Sequence edits in a minibinder against an RNA methyltransferase

The surface this binder covers, on an RNA methyltransferase from Actinomycetota, is made of a few strands and their neighbouring loops. Methionines and aromatic rings make much of it oily, while lysines and arginines add positive charge.

The target sequence is: MAYDKDLAHRIRELLSGEQGVEEKAMFGGLAFLIGGNMALAASGQGGLMVRVHPDDTAKLLSREHVAPMVMAGREMRGWLRVGGAGLATKRQLRLWVNRGTDYAKSLPPKERGYASRRGRRST

The starting design, a helical minibinder of 84 residues, is: MPKTKEEILEELKRFVLRALRRELKRRGFPRKITDPRERNEAQRILFRLAEREVDRLIREGKLTEDDSDMPDVLYDIWDDYMNQ

Predicted structure:
């Protein structure tokens, strides 16, 4: 599986002003992380995988072009798949990218090593 | 007295990471995986090992179906494997 490189480029452009973004190739997709927390991914099966507050899952699943993320035969609360038709415009994509990044930024940063532990500064 | 969800997930991570290390060594994977085909195969092995352990924990009543952390758990295991 290979992720949609055009979608990944569009995501990078939207995130260009965001600090602390990491990209990781995972499971045929390209995941975008903030503070060590996964926010969204360009899926290897096409479309966008986006992380949202688990309590928002059911509401957002009612939208056109939105499906649950399924792992091990289970629908994953807090994880949605958005089809390409729901991402056609820059505005559509931006709204989903913002949902994923806003949620990921609301989570405690994950500690990954010395830099993460020592680099916590708020001056 | 029951273990917290966080404690169960940490035990899952450690167990699956050890199993992944053993399986990739047995299959002759390099210590550092730089080739995309080998990376994708190793990640598929990780996914299968994690699924097996999650299914077991749910059968034992230690995890529930509503766990939303699994994509992060898989990422954490892979990151640990690659930074060993």
């Amino acid at each position: 599986m290979a992720y949609d490189k055009d979608l990944a480029h569009r995501i990078r452009e939207l995130l260009s002003g965001e600090q602390g973004v990491e990209e990781k190739a995972m499971f045929g997709g390209l995941a975008f992380l903030i503070g060590g927390n996964m926010a969204l991914a360009a899926s290897g099966q096409g479309g966008l995988m986006v992380r949202v507050h688990p309590d928002d899952t059911a509401k957002l699943l009612s939208r056109e072009h939105v499906a649950p993320m399924v792992m091990a035969g289970r629908e994953m609360r807090g994880w949605l798949r958005v089809g390409g038709a729901g991402l056609a415009t820059k505005r559509q994509l931006r709204l989903w990218v913002n949902r994923g990044t806003d949620y990921a930024k609301s989570l405690p940063p994950k500690e990954r090593g010395y830099a993460s532990r020592r680099g916590r500064r708020s001056t | 007295m029951p273990k917290t969800k966080e404690e169960i997930l940490e035990e899952l991570k450690r167990f699956v990471l050890r199993a992944l290390r053993r399986e990739l060594k047995r299959r002759g994977f390099p210590r550092k995986i730089t080739d995309p085909r080998e990376r994708n195969e190793a990640q598929r092995i990780l996914f299968r090992l994690a699924e097996r352990e999650v299914d077991r924990l749910i059968r034992e009543g230690k995890l529930t179906e509503d766990d939303s952390d699994m994509p992060d758990v898989l990422y954490d295991i892979w990151d640990d494997y690659m930074n060993q």

All the structures and binding outcomes here are computer predictions, not measurements. Each design makes one edit to the baseline, meaning the best design so far.

We begin with L46P. Binder Leu46 sits in helix 2 and has no steady contact with the target. Would you expect a stronger or weaker binder? Weaker, by prediction, so the starting design remains the baseline. Pro46 makes no steady contact either, and binder Trp78 loses its packing against target Met26. Proline lacks the backbone NH that a helix uses for hydrogen bonding, so it probably disturbs the helix that positions nearby interface residues.

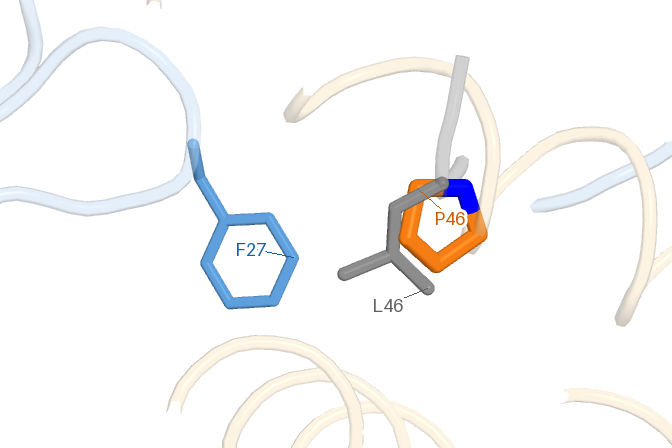
L46P is shown near target Phe27, with the old side chain in gray, the new one in orange and the target in blue. Here and below, any dashes link polar atoms that lie close in one sampled model; the description keeps to bonds found in a majority of the models.

Binder Met82, in helix 3, also has no lasting contact with the target. Is the M82E design predicted to bind more tightly than the baseline? Yes, more tightly, and the edit is carried forward. Glu82 forms a salt bridge with target Lys24, which plausibly explains the gain. Other contacts rearrange as well: binder Glu65 pairs with target Arg74, for example, while some hydrogen bonds involving backbone atoms disappear.

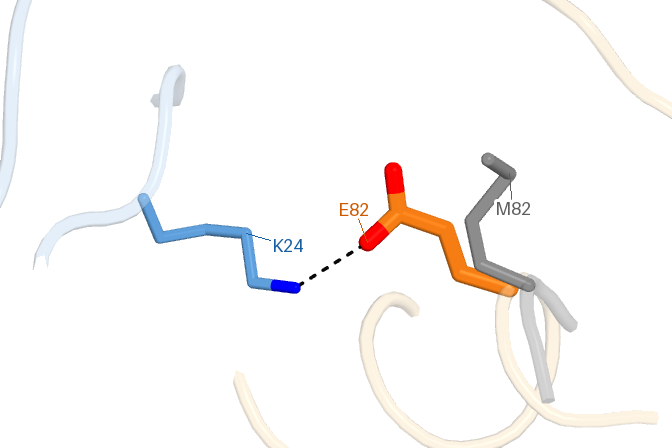
M82E is shown beside target Lys24.

In this baseline, binder Met70 in helix 3 rests against target Met76. What does M70W do to binding? It impairs predicted binding, and methionine stays. Trp70 reaches both Met71 and Met76 on the target, but the binder shifts and its Asp69 loses a hydrogen bond to target Trp79. The rigid ring may be too bulky to fit without displacing its surroundings.

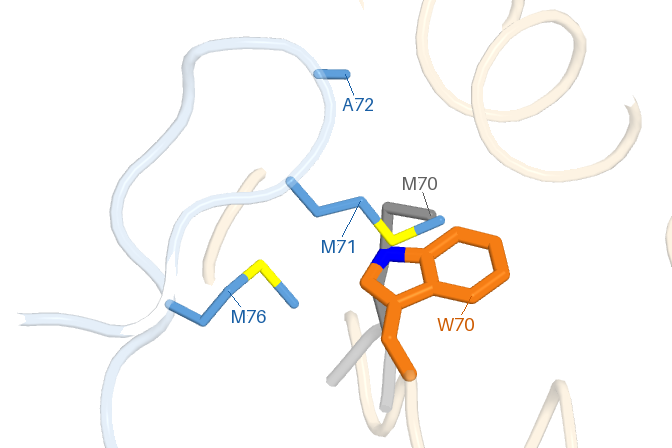
M70W is shown with target Met71, Ala72 and Met76.

Binder Asp72, also in helix 3, forms salt bridges with target Arg51 and Lys110. How does D72Q alter recognition of the target? Predicted recognition improves greatly, and D72Q joins M82E in the baseline. Gln72 hydrogen bonds to the backbone of target Gly36 and Met38, bonds to Arg51, and lies against Trp79 and Lys110. Glutamine reaches farther than aspartate and can donate hydrogen bonds as well as accept them, which seems to be worth more here than a negative charge.

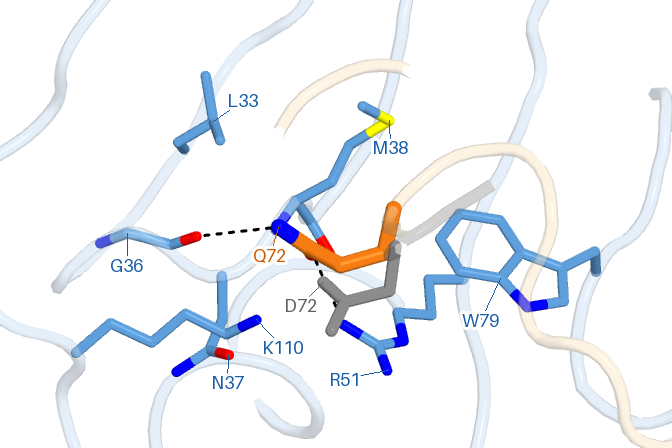
D72Q is shown among target Gly36, Met38, Arg51, Trp79 and Lys110.

Binder Ser68, in the loop before helix 3, only grazes target Met76. Would S68V make a stronger or weaker binder? Stronger, in the prediction, so the baseline now carries S68V too. Val68 has no steady target contact. Elsewhere, binder Gln43 gains a hydrogen bond to the backbone of target Ala25, and some packing is lost. The contacts offer no clear explanation, though valine might restrict the loop's shape in a useful way.

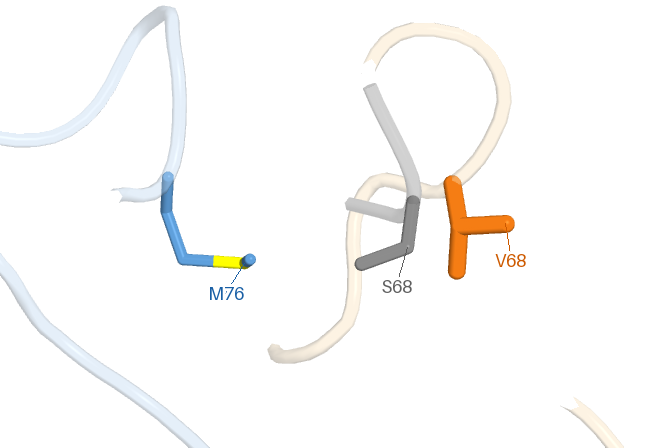
S68V is shown near target Met76.

Binder Gln72 hydrogen bonds to target Arg51 and to the backbone of Gly36 and Met38. Does the Q72L design bind more tightly than the baseline? No, it is predicted to bind far less tightly, and glutamine stays. The modelled placement of this binder is too uncertain for its contacts to be read. A likely cause of the drop is that leucine's side chain can make none of those hydrogen bonds.

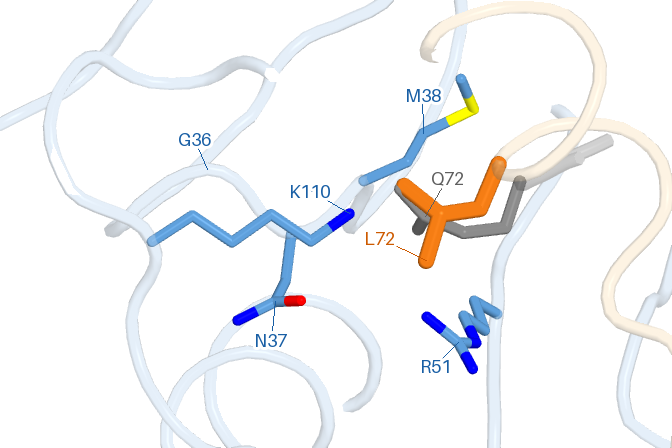
Q72L is shown with target Gly36, Asn37, Met38, Arg51 and Lys110.

Glu65, in the binder's loop, lies against target Arg74 and forms a salt bridge with it. What effect does E65D have? It leaves predicted binding about the same, and the baseline keeps Glu65. Asp65 retains both the packing and the salt bridge, suggesting that this pairing is flexible enough to accept a shorter acid.

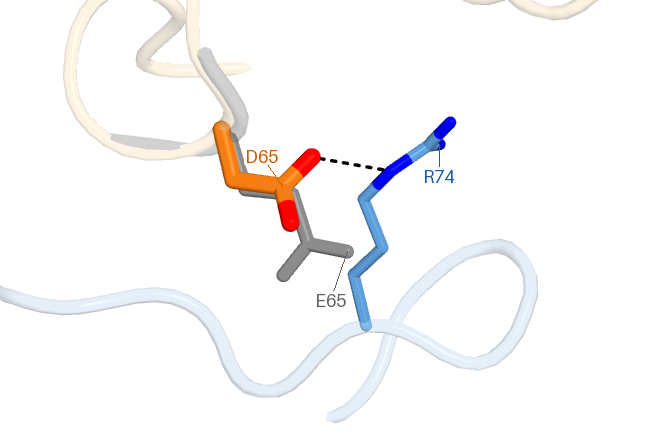
E65D is shown beside target Arg74.

Binder Tyr75, in helix 3, nestles against target Lys24, Met26, Leu33 and Met38. How does Y75Q change the way the binder recognises the target? Computed recognition worsens sharply, so tyrosine stays. Gln75 still touches Lys24 and both methionines, but it loses Leu33 and the binder shifts position. A smaller, neutral amide is probably a poor replacement for a ring on this largely oily patch.

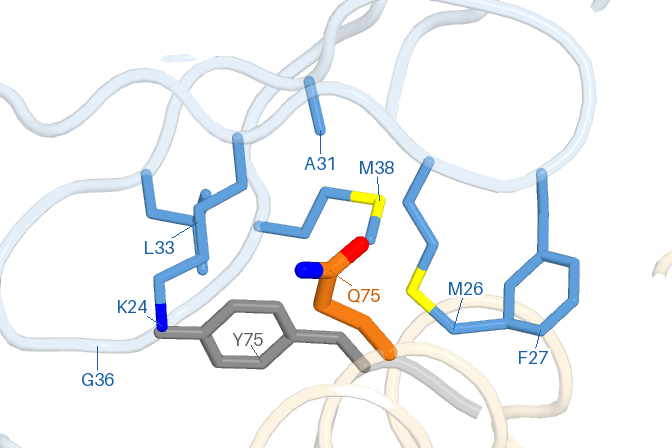
Y75Q is shown with target residues including Lys24, Met26, Leu33 and Met38.

Y75F removes just the hydroxyl from the same tyrosine on that patch. Is this design expected to hold the target more tightly than the baseline? No, about as tightly, and the edit is not kept. Phe75 packs against the same target residues, so the hydroxyl appears to contribute little.

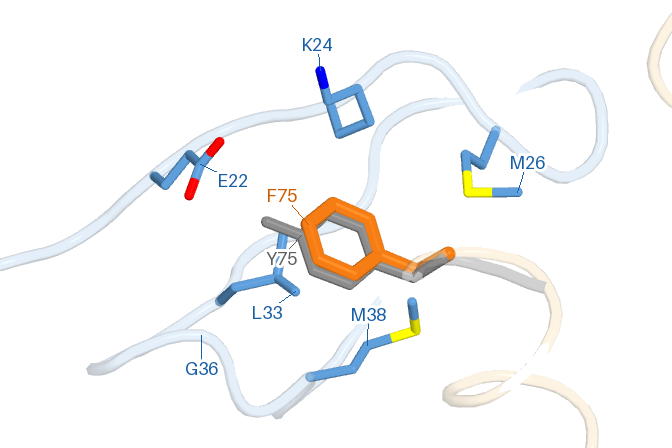
Y75F is shown with target Glu22, Lys24, Met26, Leu33, Gly36 and Met38.

Q72D puts the starting aspartate back where binder Gln72 bonds to the target's backbone and Arg51. Would you call the result stronger or weaker? The prediction is weaker, and the baseline keeps glutamine. Asp72 regains salt bridges with target Arg51 and Lys110 but gives up the bonds to Gly36 and Met38. This supports the idea that reaching the backbone matters more than matching the nearby charges.

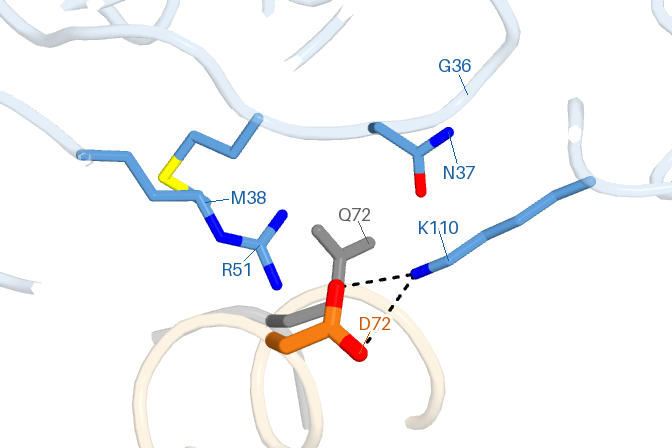
Q72D is shown among target Gly36, Asn37, Met38, Arg51 and Lys110.

Binder Ile58, in helix 2, makes only glancing contact with target Arg74. What does I58V do to binding? Predicted binding suffers, so isoleucine stays. Val58 has no steady target contact, while binder Gln72 picks up one with target Asn37. Such small changes do not readily explain the result, although the missing carbon may matter to packing within the binder.

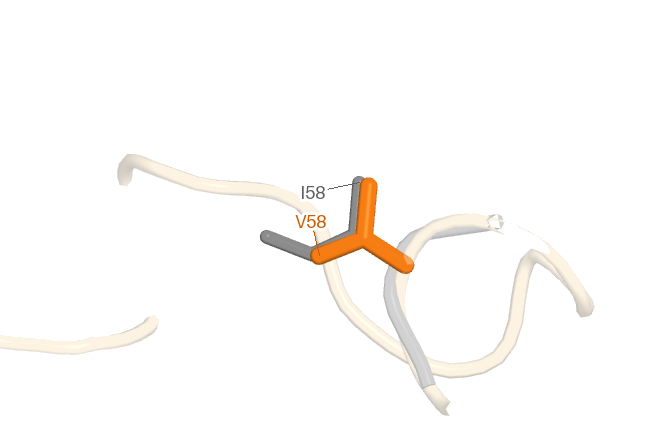
I58V is shown with the old binder laid onto the new pose and no target residue close enough to draw.

Q72I places a branched hydrocarbon where binder Gln72 hydrogen bonds to target Gly36, Met38 and Arg51. How does recognition respond? It is predicted to become much worse, and the edit is dropped. Ile72 packs against target Met38, Arg51 and Trp79, but the hydrogen bonds are gone. Together with the leucine design, this suggests that oily bulk cannot stand in for polar partners here.

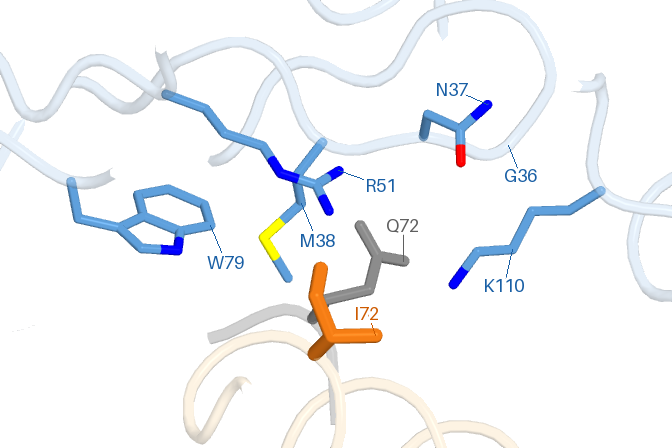
Q72I is shown with target Gly36, Asn37, Met38, Arg51, Trp79 and Lys110.

Binder Asp79, in helix 3, makes salt bridges with target Lys24 and Arg112. If D79R reverses its charge, is the binder stronger or weaker? Neither: predicted binding is comparable, and Asp79 stays. Arg79 has no steady target contact. Perhaps those bridges are exposed to water and worth little, and the long arginine can turn away from the like charges.

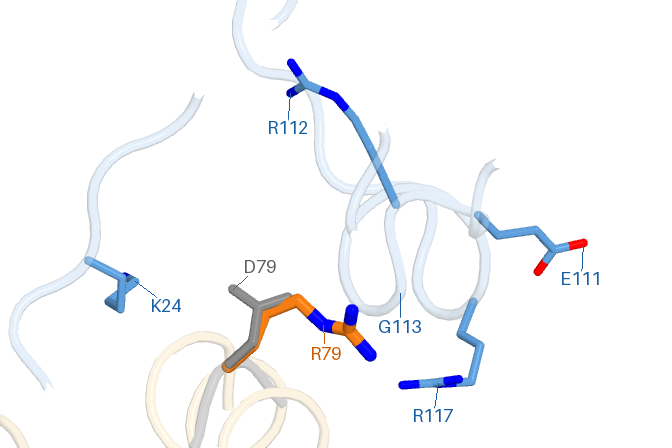
D79R is shown near target Lys24, Glu111, Arg112, Gly113 and Arg117.

Y75E introduces an acid where the ring of binder Tyr75 meets target Lys24, Met26, Leu33 and Met38. Does this design bind more tightly than the baseline? No, it is modelled as binding about equally well, so tyrosine remains. Glu75 forms a salt bridge with Lys24 and keeps contact with Met26, Leu33 and Met38. Since the similarly sized glutamine fares so poorly, the charge probably compensates for the missing ring.

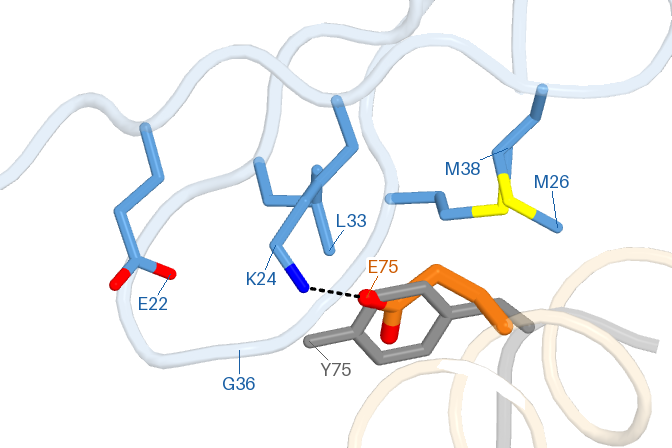
Y75E is shown among target Glu22, Lys24, Met26, Leu33, Gly36 and Met38.

In the current baseline, binder Met70 leans on target Met71. What does M70L do? It leaves computed binding essentially unchanged and is not carried forward. Leu70 only brushes target Met71, Ala72 and Met76. Given the tryptophan result, avoiding excess bulk may matter more here than close packing.

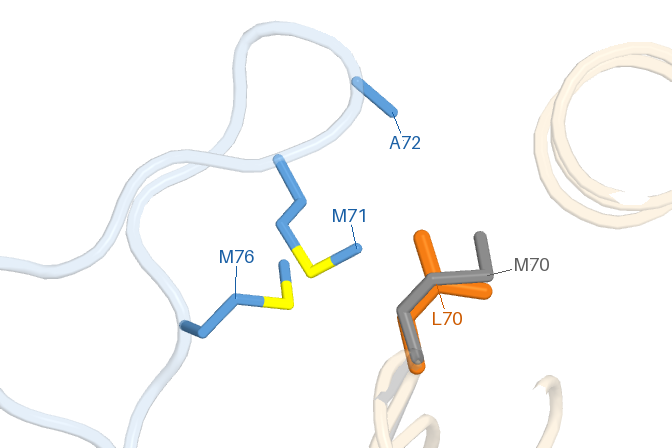
M70L is shown with target Met71, Ala72 and Met76.

Binder Val54, in helix 2, has no regular contact with the target. How does V54A affect recognition? Predicted recognition worsens, and valine stays. Ala54 has no steady target contact either, so the interface does not explain the loss. Valine may help support the binder's own fold.

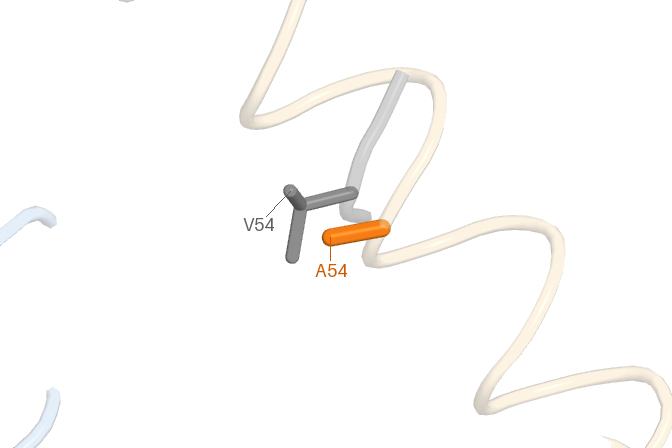
V54A is shown with no target residue near enough to draw.

The best design in the series combines S68V, D72Q and M82E. It is predicted to bind far better than the start, and its interface is modelled with confidence.

Its sequence is: MPKTKEEILEELKRFVLRALRRELKRRGFPRKITDPRERNEAQRILFRLAEREVDRLIREGKLTEDDVDMPQVLYDIWDDYENQ

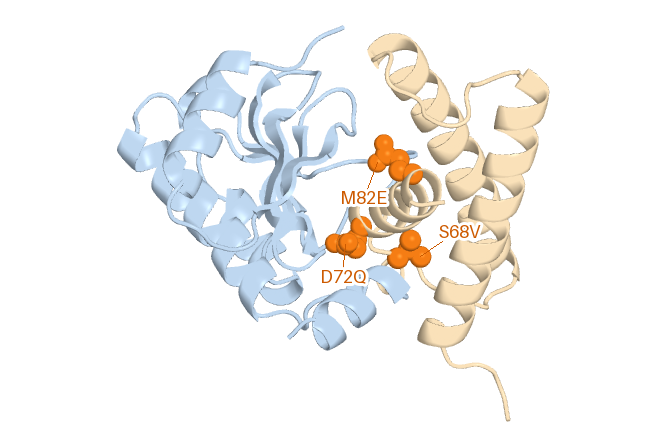
The whole final complex shows the target in pale blue, the binder in pale orange and the side chains that differ from the start as orange spheres.

The predictions favor a binder that covers this target's oily residues and meets the polar groups around them. Helix 3 supplies much of that cover, with binder Pro71, Leu74, Tyr75 and Trp78 lying on the target's methionine-rich surface, helped by Phe47 from helix 2. The clearest preference is for glutamine at binder position 72, where it can bond to the target's backbone. Position 75 does well with an aromatic ring or with a glutamate that reaches target Lys24. Glutamate is favored over methionine at 82 and either acid serves at 65, while the negative charge at 79 appears dispensable.

The predictions argue against leucine, isoleucine or aspartate at binder position 72, glutamine at 75, tryptophan at 70 and proline at 46. They also favor Val54, Ile58 and Val68 over the alternatives tried, so binder residues with little or no target contact deserve care too.